Mutating a minibinder against an exonuclease domain-containing protein

The target is an exonuclease domain-containing protein from Alphaproteobacteria.

Target sequence: MIPTYLVFDTETTGLPVRSARGEPPVPADDPRQPRVLSFAAIVANADGHEISRDKIYVRPEGFTVAECDARAIADGKRPASEINGLNDDFLNEYGHPIGAVLDIWNQAIDGGLIPVAFNAQFDTKMMRGELRSAGMPDRFEETPNICAMKALWPYRAEGLDVKSGGFVSLAIACEYFGIVNENAHDAMADAEAARAILERLIRDDRLPNPTLRTAKNHGATL

Starting binder: ITEKEVEELSVSSREGLGSSEDNPFAKALKEFILAQFNPPAQKTLSLAFDEFIKEEGEELKNASVEQLGDYFDEYFEKNPQKFAEQAEEEAKQ

In silico complex, binder last:
């Protein structure tokens, strides 16, 4: 079995901070940006079948979940710890330094694996922020990726009911495909759901091309 | 096409965003943003992207490519009827 995809999911302290229209973008490593608290990765072959998996809880360093929760509440937002169940006590006891996540990420990218996330725009921004904050290249100019959420567009004509008219949620996608995800908002459970969706996209010949040239493609013809 | 390659198009290419169908920046941006969708969806969404640029391009001409991707996603979420109508019309063809 040849490793092809890195299907991943992150749990974080919150959602990305965006600038107001007409203002410069808020960088991925800005101190206001959310931080990764859990990382799950499933290495899959070209058919989307699992080869291996890793899950890492991240020890908060230079911040606390409590501080991030307080900021969210002050902004009238739901604290992320209510959604994902991750708190400072648990993460300080069972978490690893962020470098453990970044090592897995960099090894996968060096190996030519294509990152896949359900909402790739979100999860790739989280990884860019942690790479930059660690003083590493974020590598995303050279790292093509796939967003499983956006790839589901054709299924709307076949009965996928988004209800809101926007992008489909992971929960709705799982319901549509008959994928059981009993532990929603757990990074590994959500990564496995994304892998199962990836497998369906491949089987249906609906997986989009990665958006950037591959890291291993010498002389890419873009 | 990469985000960097789109960003490296000249500032002068951005000045016509929203007012010219043949704007080189708009064309590169469309290719970059719609590449996230499978090829049939790219066809379906192409006209919606052109509408987005026509309606918002001048206001957004100085935004980064990342921001423009975010703004297209917002436009998509705020205008579900417009996209649904295009999907139905494409299915008839």
């Amino acid at each position: 079995m040849i490793p092809t995809y890195l299907v991943f999911d992150t749990e974080t302290t919150g959602l990305p901070v965006r600038s107001a229209r007409g203002e410069p973008p808020v960088p991925a490593d800005d101190p206001r940006q959310p931080r990764v608290l859990s990382f799950a990765a499933i290495v899959a072959n070209a058919d989307g079948h699992e080869i291996s998996r890793d899950k890492i809880y991240v020890r908060p360093e230079g911040f606390t979940v409590a501080e991030c929760d307080a900021r969210a509440i002050a902004d009238g937002k739901r604290p992320a710890s209510e959604i994902n169940g991750l708190n400072d006590d648990f993460l300080n006891e069972y978490g690893h330094p962020i470098g453990a996540v970044l090592d897995i990420w960099n090894q996968a990218i060096d190996g030519g694996l294509i990152p896949v996330a359900f909402n790739a725009q979100f999860d790739t921004k989280m990884m860019r922020g942690e790479l930059r904050s660690a003083g590493m290249p974020d590598r995303f100019e050279e790292t093509p990726n796939i967003c499983a959420m956006k790839a589901l567009w054709p299924y709307r004509a076949e009965g996928l009911d988004v209800k809101s008219g926007g992008f489909v949620s992971l929960a709705i996608a799982c319901e549509y495909f008959g994928i059981v995800n009993e532990n929603a908002h757990d990074a590994m459970a959500d990564a496995e759901a994304a892998r199962a969706i990836l497998e369906r996209l491949i089987r249906d010949d609906r997986l989009p091309n990665p958006t950037l040239r591959t890291a291993k493609n010498h002389g890419a013809t873009l | 096409i990469t985000e960097k390659e789109v960003e490296e198009l000249s500032v002068s290419s951005r000045e016509g965003l929203g007012s010219s169908e043949d704007n080189p920046f708009a064309k590169a941006l469309k290719e970059f943003i719609l590449a996230q969708f499978n090829p049939p969806a790219q066809k379906t969404l192409s006209l919606a992207f052109d509408e987005f640029i026509k309606e918002e391009g001048e206001e957004l001409k100085n935004a980064s490519v990342e921001q423009l991707g975010d703004y297209f996603d917002e436009y998509f979420e705020k205008n579900p009827q417009k996209f649904a109508e295009q999907a139905e019309e494409e299915a008839k063809q």

All structures and binding changes here are computed predictions, not laboratory measurements.

Trial 1. How is binding affected by T44K/D70K in the starting binder?

Prediction: Very negatively. Originally, binder T44 grazes target W153, while D70 forms a salt bridge with target R18 and a hydrogen bond with Q121. The mutant cannot be placed reliably, so its contacts are unknown. Lysine near R18 plausibly brings repulsion, but neither mutation is isolated. The starting design stays.

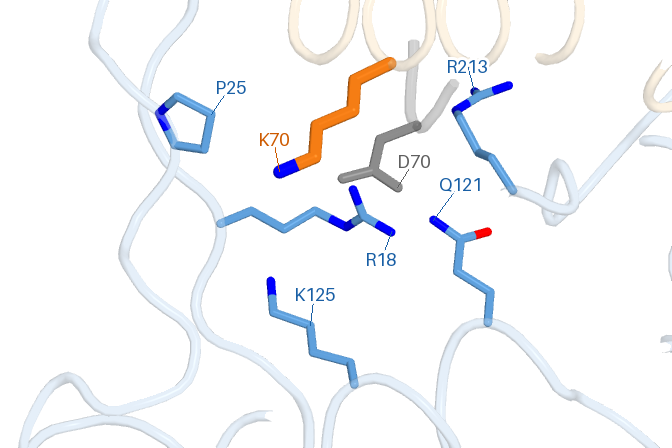
D70K near target R18, Q121 and K125, with the old side chain gray, the new one orange and target residues blue. Dashes in these pictures mark polar contacts in a single prediction; the text goes by what most predictions agree on, which may be fewer bonds.

Trial 2. What does P40E/D70E do to affinity?

Prediction: It raises it. In binder helix 3, P40 has no lasting contact, whereas E40 lies against target P154 and pairs with R206. In helix 4, the longer E70 trades target R18 and Q121 for a salt bridge with K125. Both acids appear to suit these basic surroundings, and both carry forward.

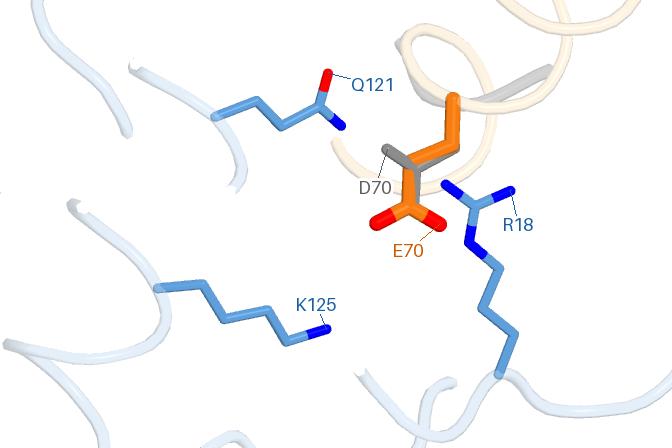
D70E with target R18, Q121 and K125.

Trial 3. Does F37L/E77T outperform the best design so far at binding?

Prediction: No, it underperforms badly. Binder loop residue F37 touches target K150 and F167, but leucine reaches only K150. Shortening E77 to threonine nearly removes its contact with target G166 and F167, and the binder shifts. Loosening two contacts with F167 is a likely cause. Neither mutation is kept.

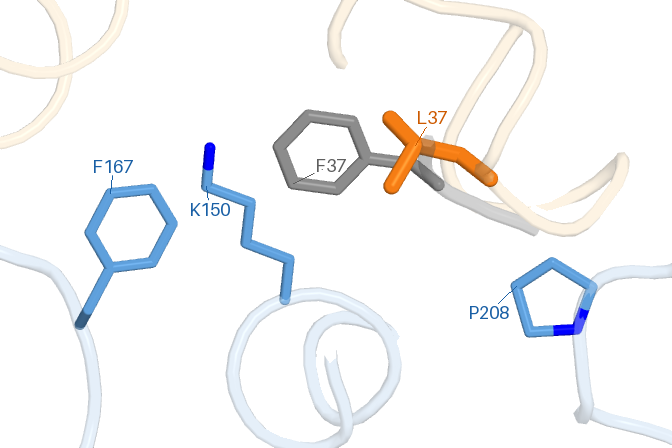
F37L with target K150, F167 and P208.

Trial 4. Does E3M/N38P/G69D/P80G give better affinity than the best design so far?

Prediction: Yes, better affinity. Binder E3 hardly meets the target, whereas nonpolar M3 settles against target F140. P38 gives up asparagine's hydrogen bond to the target A151 backbone but nestles against A151, P154 and R206. D69 gains only faint contact, and G80 loses proline's contact with target G165. The binder repositions, and all four carry forward without individual credit.

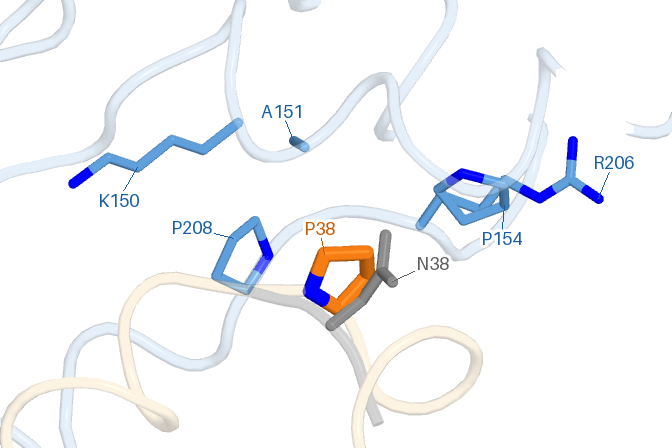
N38P with target K150, A151, P154, R206 and P208.

Trial 5. Does E40G/T44E favour or disfavour binding?

Prediction: It disfavours binding. Glycine at binder position 40 forfeits the salt bridge to target R206 and most contact with P154. E44 keeps threonine's contact with target W153 and adds a hydrogen bond, apparently too little compensation. The pair is dropped.

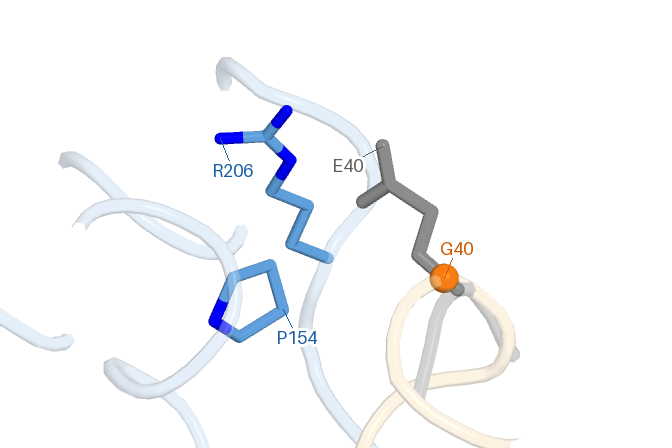
E40G with target P154 and R206.

Trial 6. How is binding affected by Q67V/D69N?

Prediction: Negatively. Binder Q67 hydrogen-bonds to target S19 and the E23 backbone and rests on P25. Valine's side chain cannot hydrogen-bond and only brushes P25. N69, like aspartate, skims target Q121 and K150, but lacks the charge. The binder shifts and its E40 loses target R206. Both mutations are discarded.

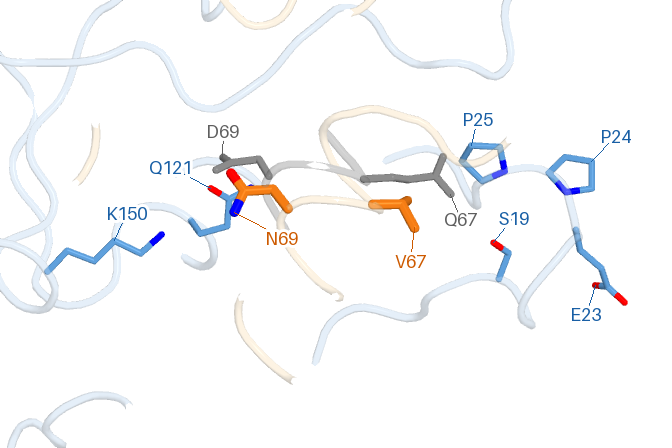
Q67V/D69N with target S19, E23, P24, P25, Q121 and K150.

Trial 7. What does P39K/Q81H do to affinity?

Prediction: It raises it. Binder P39 has no stable partner, while K39 forms a salt bridge with target D205. H81 exchanges glutamine's hydrogen bond to target R156 for bonds to the S164 and G165 backbone, and lies against G165. Glycine leaves its backbone accessible, which may suit a polar ring. Both carry forward.

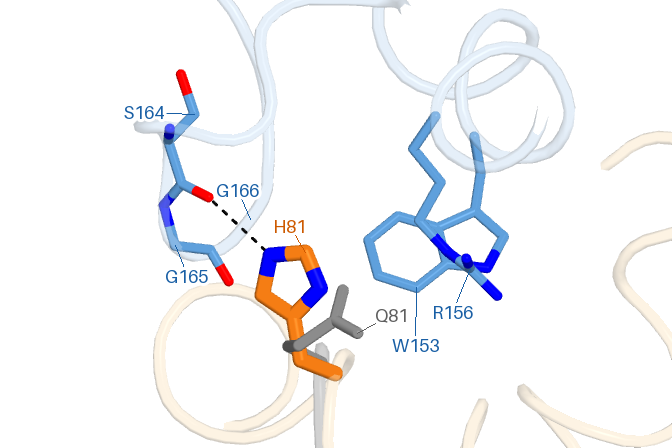
Q81H with target W153, R156, S164, G165 and G166.

Trial 8. Does E40A/A41E outbind the best design so far?

Prediction: No, it underperforms. Binder E41 retains alanine's contact with target W153 and adds P154 and a salt bridge to R156. However, A40 loses target R206, and the bridge from binder K39 to target D205 disappears. Moving the acid one position seems a poor exchange, and it is not retained.

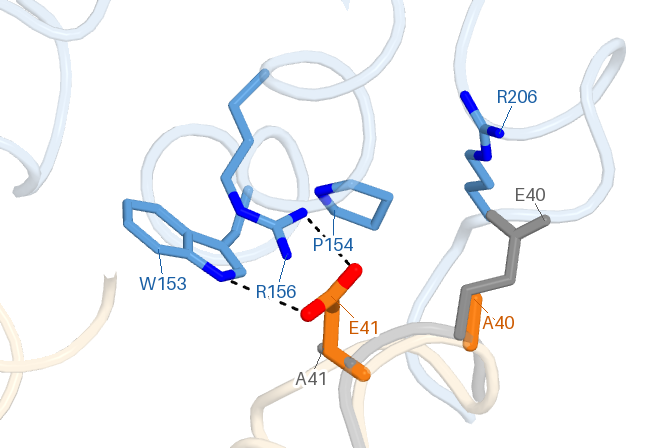
E40A/A41E with target W153, P154, R156 and R206.

Trial 9. Does M3A/F37L give better affinity than the best design so far?

Prediction: No, poorer affinity. Binder residue 3 leaves target F140 for the L212 to A215 stretch, where binder I1 and T2 lose contacts. L37 again misses target F167. Each smaller side chain abandons an aromatic partner, which may explain the decline. M3 and F37 stay.

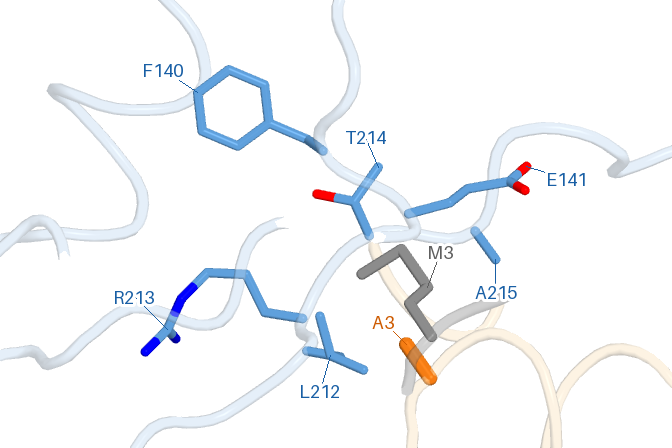
M3A with target F140, E141 and L212 through A215.

Trial 10. Does E5D/P38W favour or disfavour binding?

Prediction: It strongly disfavours binding. Binder E5 contacts target A215 and hydrogen-bonds to the K216 backbone, while the shorter aspartate holds neither. W38 keeps proline's target neighbours P154 and R206, bonds to the A151 backbone and reaches A220. Yet the binder moves, perhaps to accommodate that bulk, and its I1 and K4 lose contacts. Neither mutation is adopted.

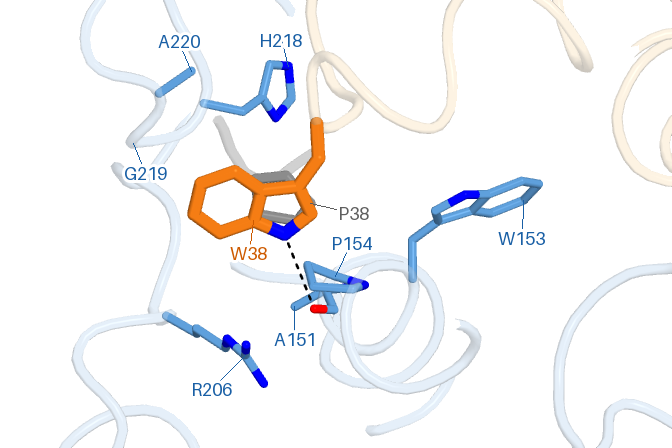
P38W with target A151, W153, P154, R206 and H218 through A220.

Trial 11. How is binding affected by E74W/E77T?

Prediction: Negatively. Tryptophan at binder position 74 cannot replace glutamate's salt bridge to target R18. T77 loses the backbone hydrogen bond to target G166 and most contact with F167, possibly because a beta-branched residue fits this helix poorly. Both glutamates remain.

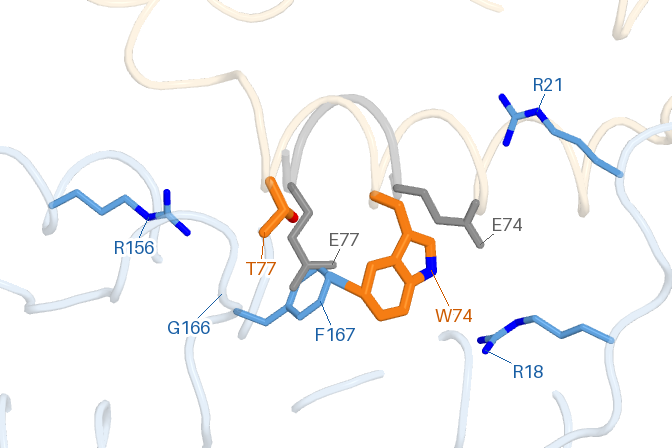
E74W/E77T with target R18, R21, R156, G166 and F167.

Trial 12. What does F52W/G80I do to affinity?

Prediction: It lowers it. Neither side chain at binder position 52 engages the target. I80 leans on target W153 and R156, where glycine only grazes W153, but binder E77 loses its backbone bond to target G166. Crowding here or a disturbance within the binder could be responsible. The pair is set aside.

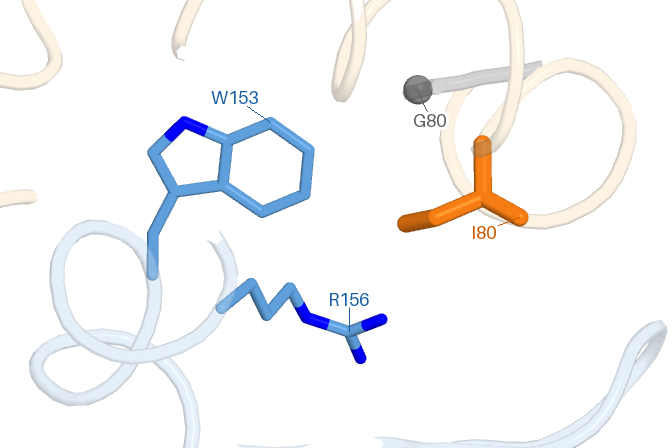
G80I with target W153 and R156.

Trial 13. Does T2W/D69Y outperform the best design so far at binding?

Prediction: No, it falls far behind. Binder T2 lies along target T214 and A215, whereas tryptophan moves to P144 and R213. Y69 engages target Q121 and K150 more closely than aspartate does, but binder Q36 loses its bond to K150. The large rings may displace useful contacts. Neither is kept.

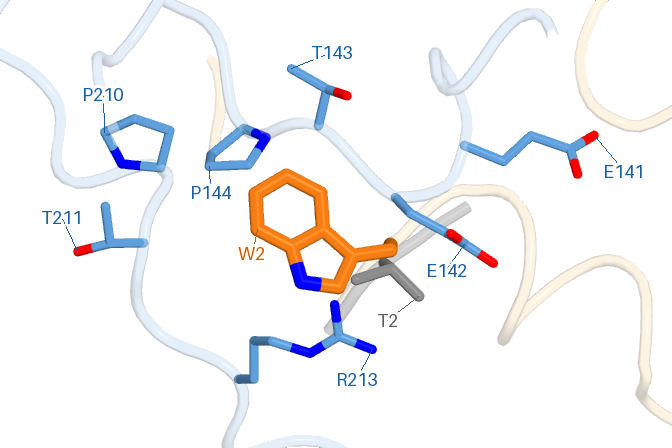
T2W with target E141 through P144, P210, T211 and R213.

Trial 14. Does M3Q/T44I/D69E/H81Q give better affinity than the best design so far?

Prediction: No, much poorer affinity. Binder Q3 leaves target F140 for L212 and R213, I44 loosens contact with W153, and Q81 loses histidine's bonds to S164 and G165. E69 gains salt bridges with target K150 and R213, evidently not enough. Blame cannot be divided, and all four are dropped.

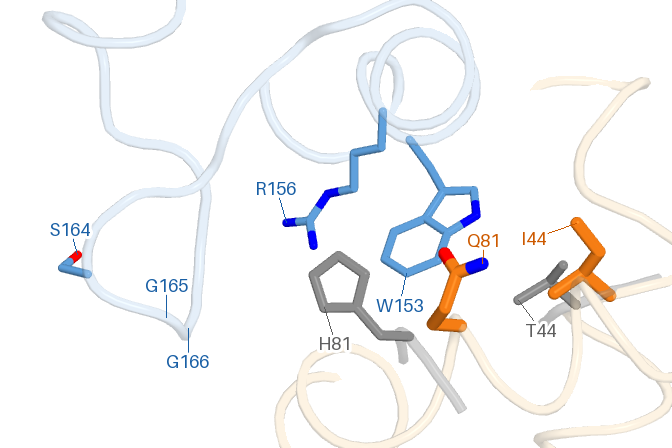
T44I/H81Q with target W153, R156, S164, G165 and G166.

Trial 15. Does L60F/D69P favour or disfavour binding?

Prediction: It strongly disfavours binding. Binder F60 rests on target R21 just as leucine does, and position 69 has little contact either way. Local contacts explain little, though proline may distort helix 4, and binder I1, T2 and E5 lose contacts. Neither mutation carries forward.

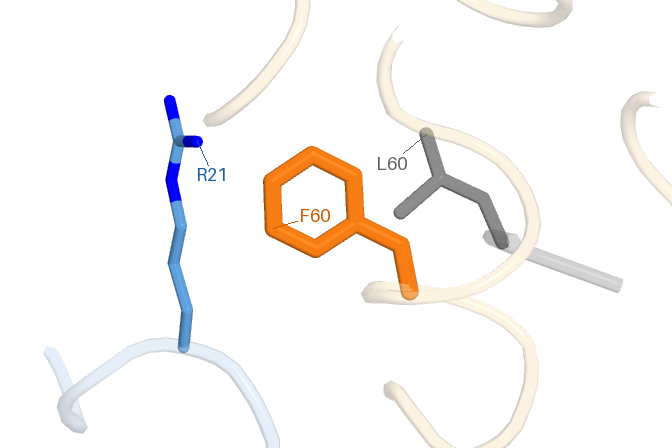
L60F with target R21.

Trial 16. How is binding affected by T2Q/E31D/E70Y/E77L?

Prediction: Very negatively. Binder Q2 lets go of target T214 and A215, and the shorter D31 loses the salt bridge to K216. Y70 lies against target R18 but removes an acid. L77 preserves glutamate's contacts with target G166 and F167 and adds S164. The binder shifts and helix 1 loses contacts, a possible cause. All four are discarded.

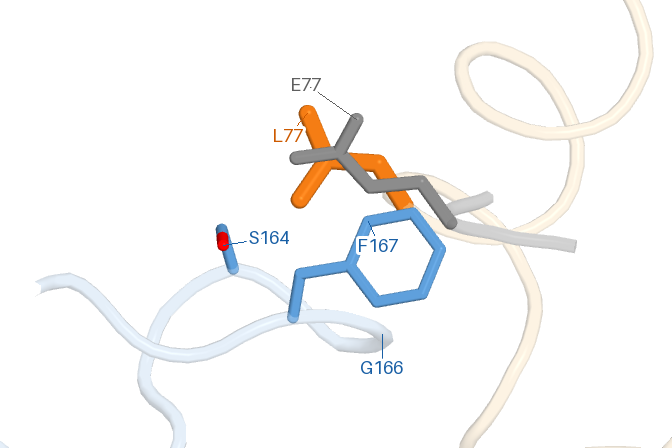
E77L with target S164, G166 and F167.

Trial 17. What does E40G/E70Q do to affinity?

Prediction: It lowers it sharply. Binder G40 again gives up the salt bridge to target R206. In this design E70 only skims target R18, Q121 and K125, as does Q70, so any cost there may reflect lost long-range attraction. Both acids stay.

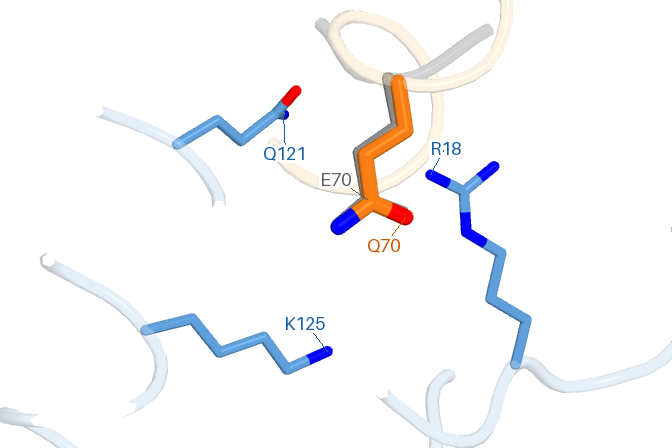
E70Q with target R18, Q121 and K125.

The best design overall comes from trial 7 and carries E3M/N38P/P39K/P40E/G69D/D70E/P80G/Q81H. It is predicted to bind far better than the starting design, with a confidently modelled interface.

Final binder: ITMKEVEELSVSSREGLGSSEDNPFAKALKEFILAQFPKEAQKTLSLAFDEFIKEEGEELKNASVEQLDEYFDEYFEKNGHKFAEQAEEEAKQ

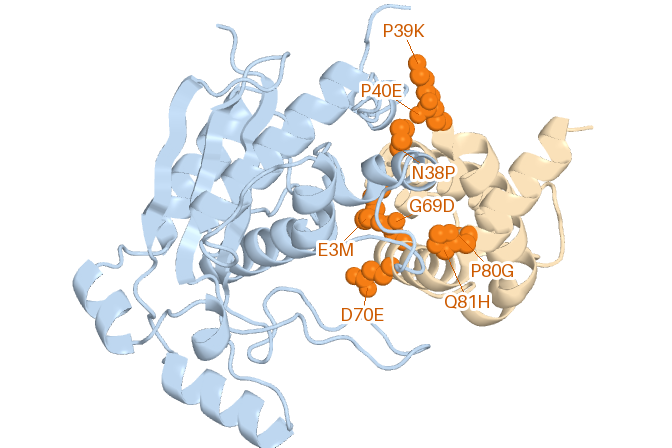
The final complex, with the target pale blue, the binder pale orange and side chains that differ from the start as orange spheres.

The predictions favour a binder that meets this target's basic residues with acids: binder E40 for target R206, E31 for K216, E56 for R21, E66 for R128, D73 for K150 and E74 for R18. Acids at binder 69 and 70 are also preferred despite their light contact, while K39 complements target D205.

The target's aromatic residues call for close nonpolar contact: binder M3 on F140, F37 on F167, and A41, T44 and F76 on W153. Binder Q67 and H81 offer polar side chains to target loop backbone, E77 sits against target G166 and F167, and T2 and E5 follow target T214 to K216. Compact residues are favoured at binder 38 and 80.

Since every trial combines mutations, these preferences are inferences. The predictions argue against removing the acid at binder 40 or 70, shortening 5, 31, 37 or 77, adding bulk at 2, 38 or 80, and placing proline at 69. A new local contact is often not expected to repay the ones it displaces.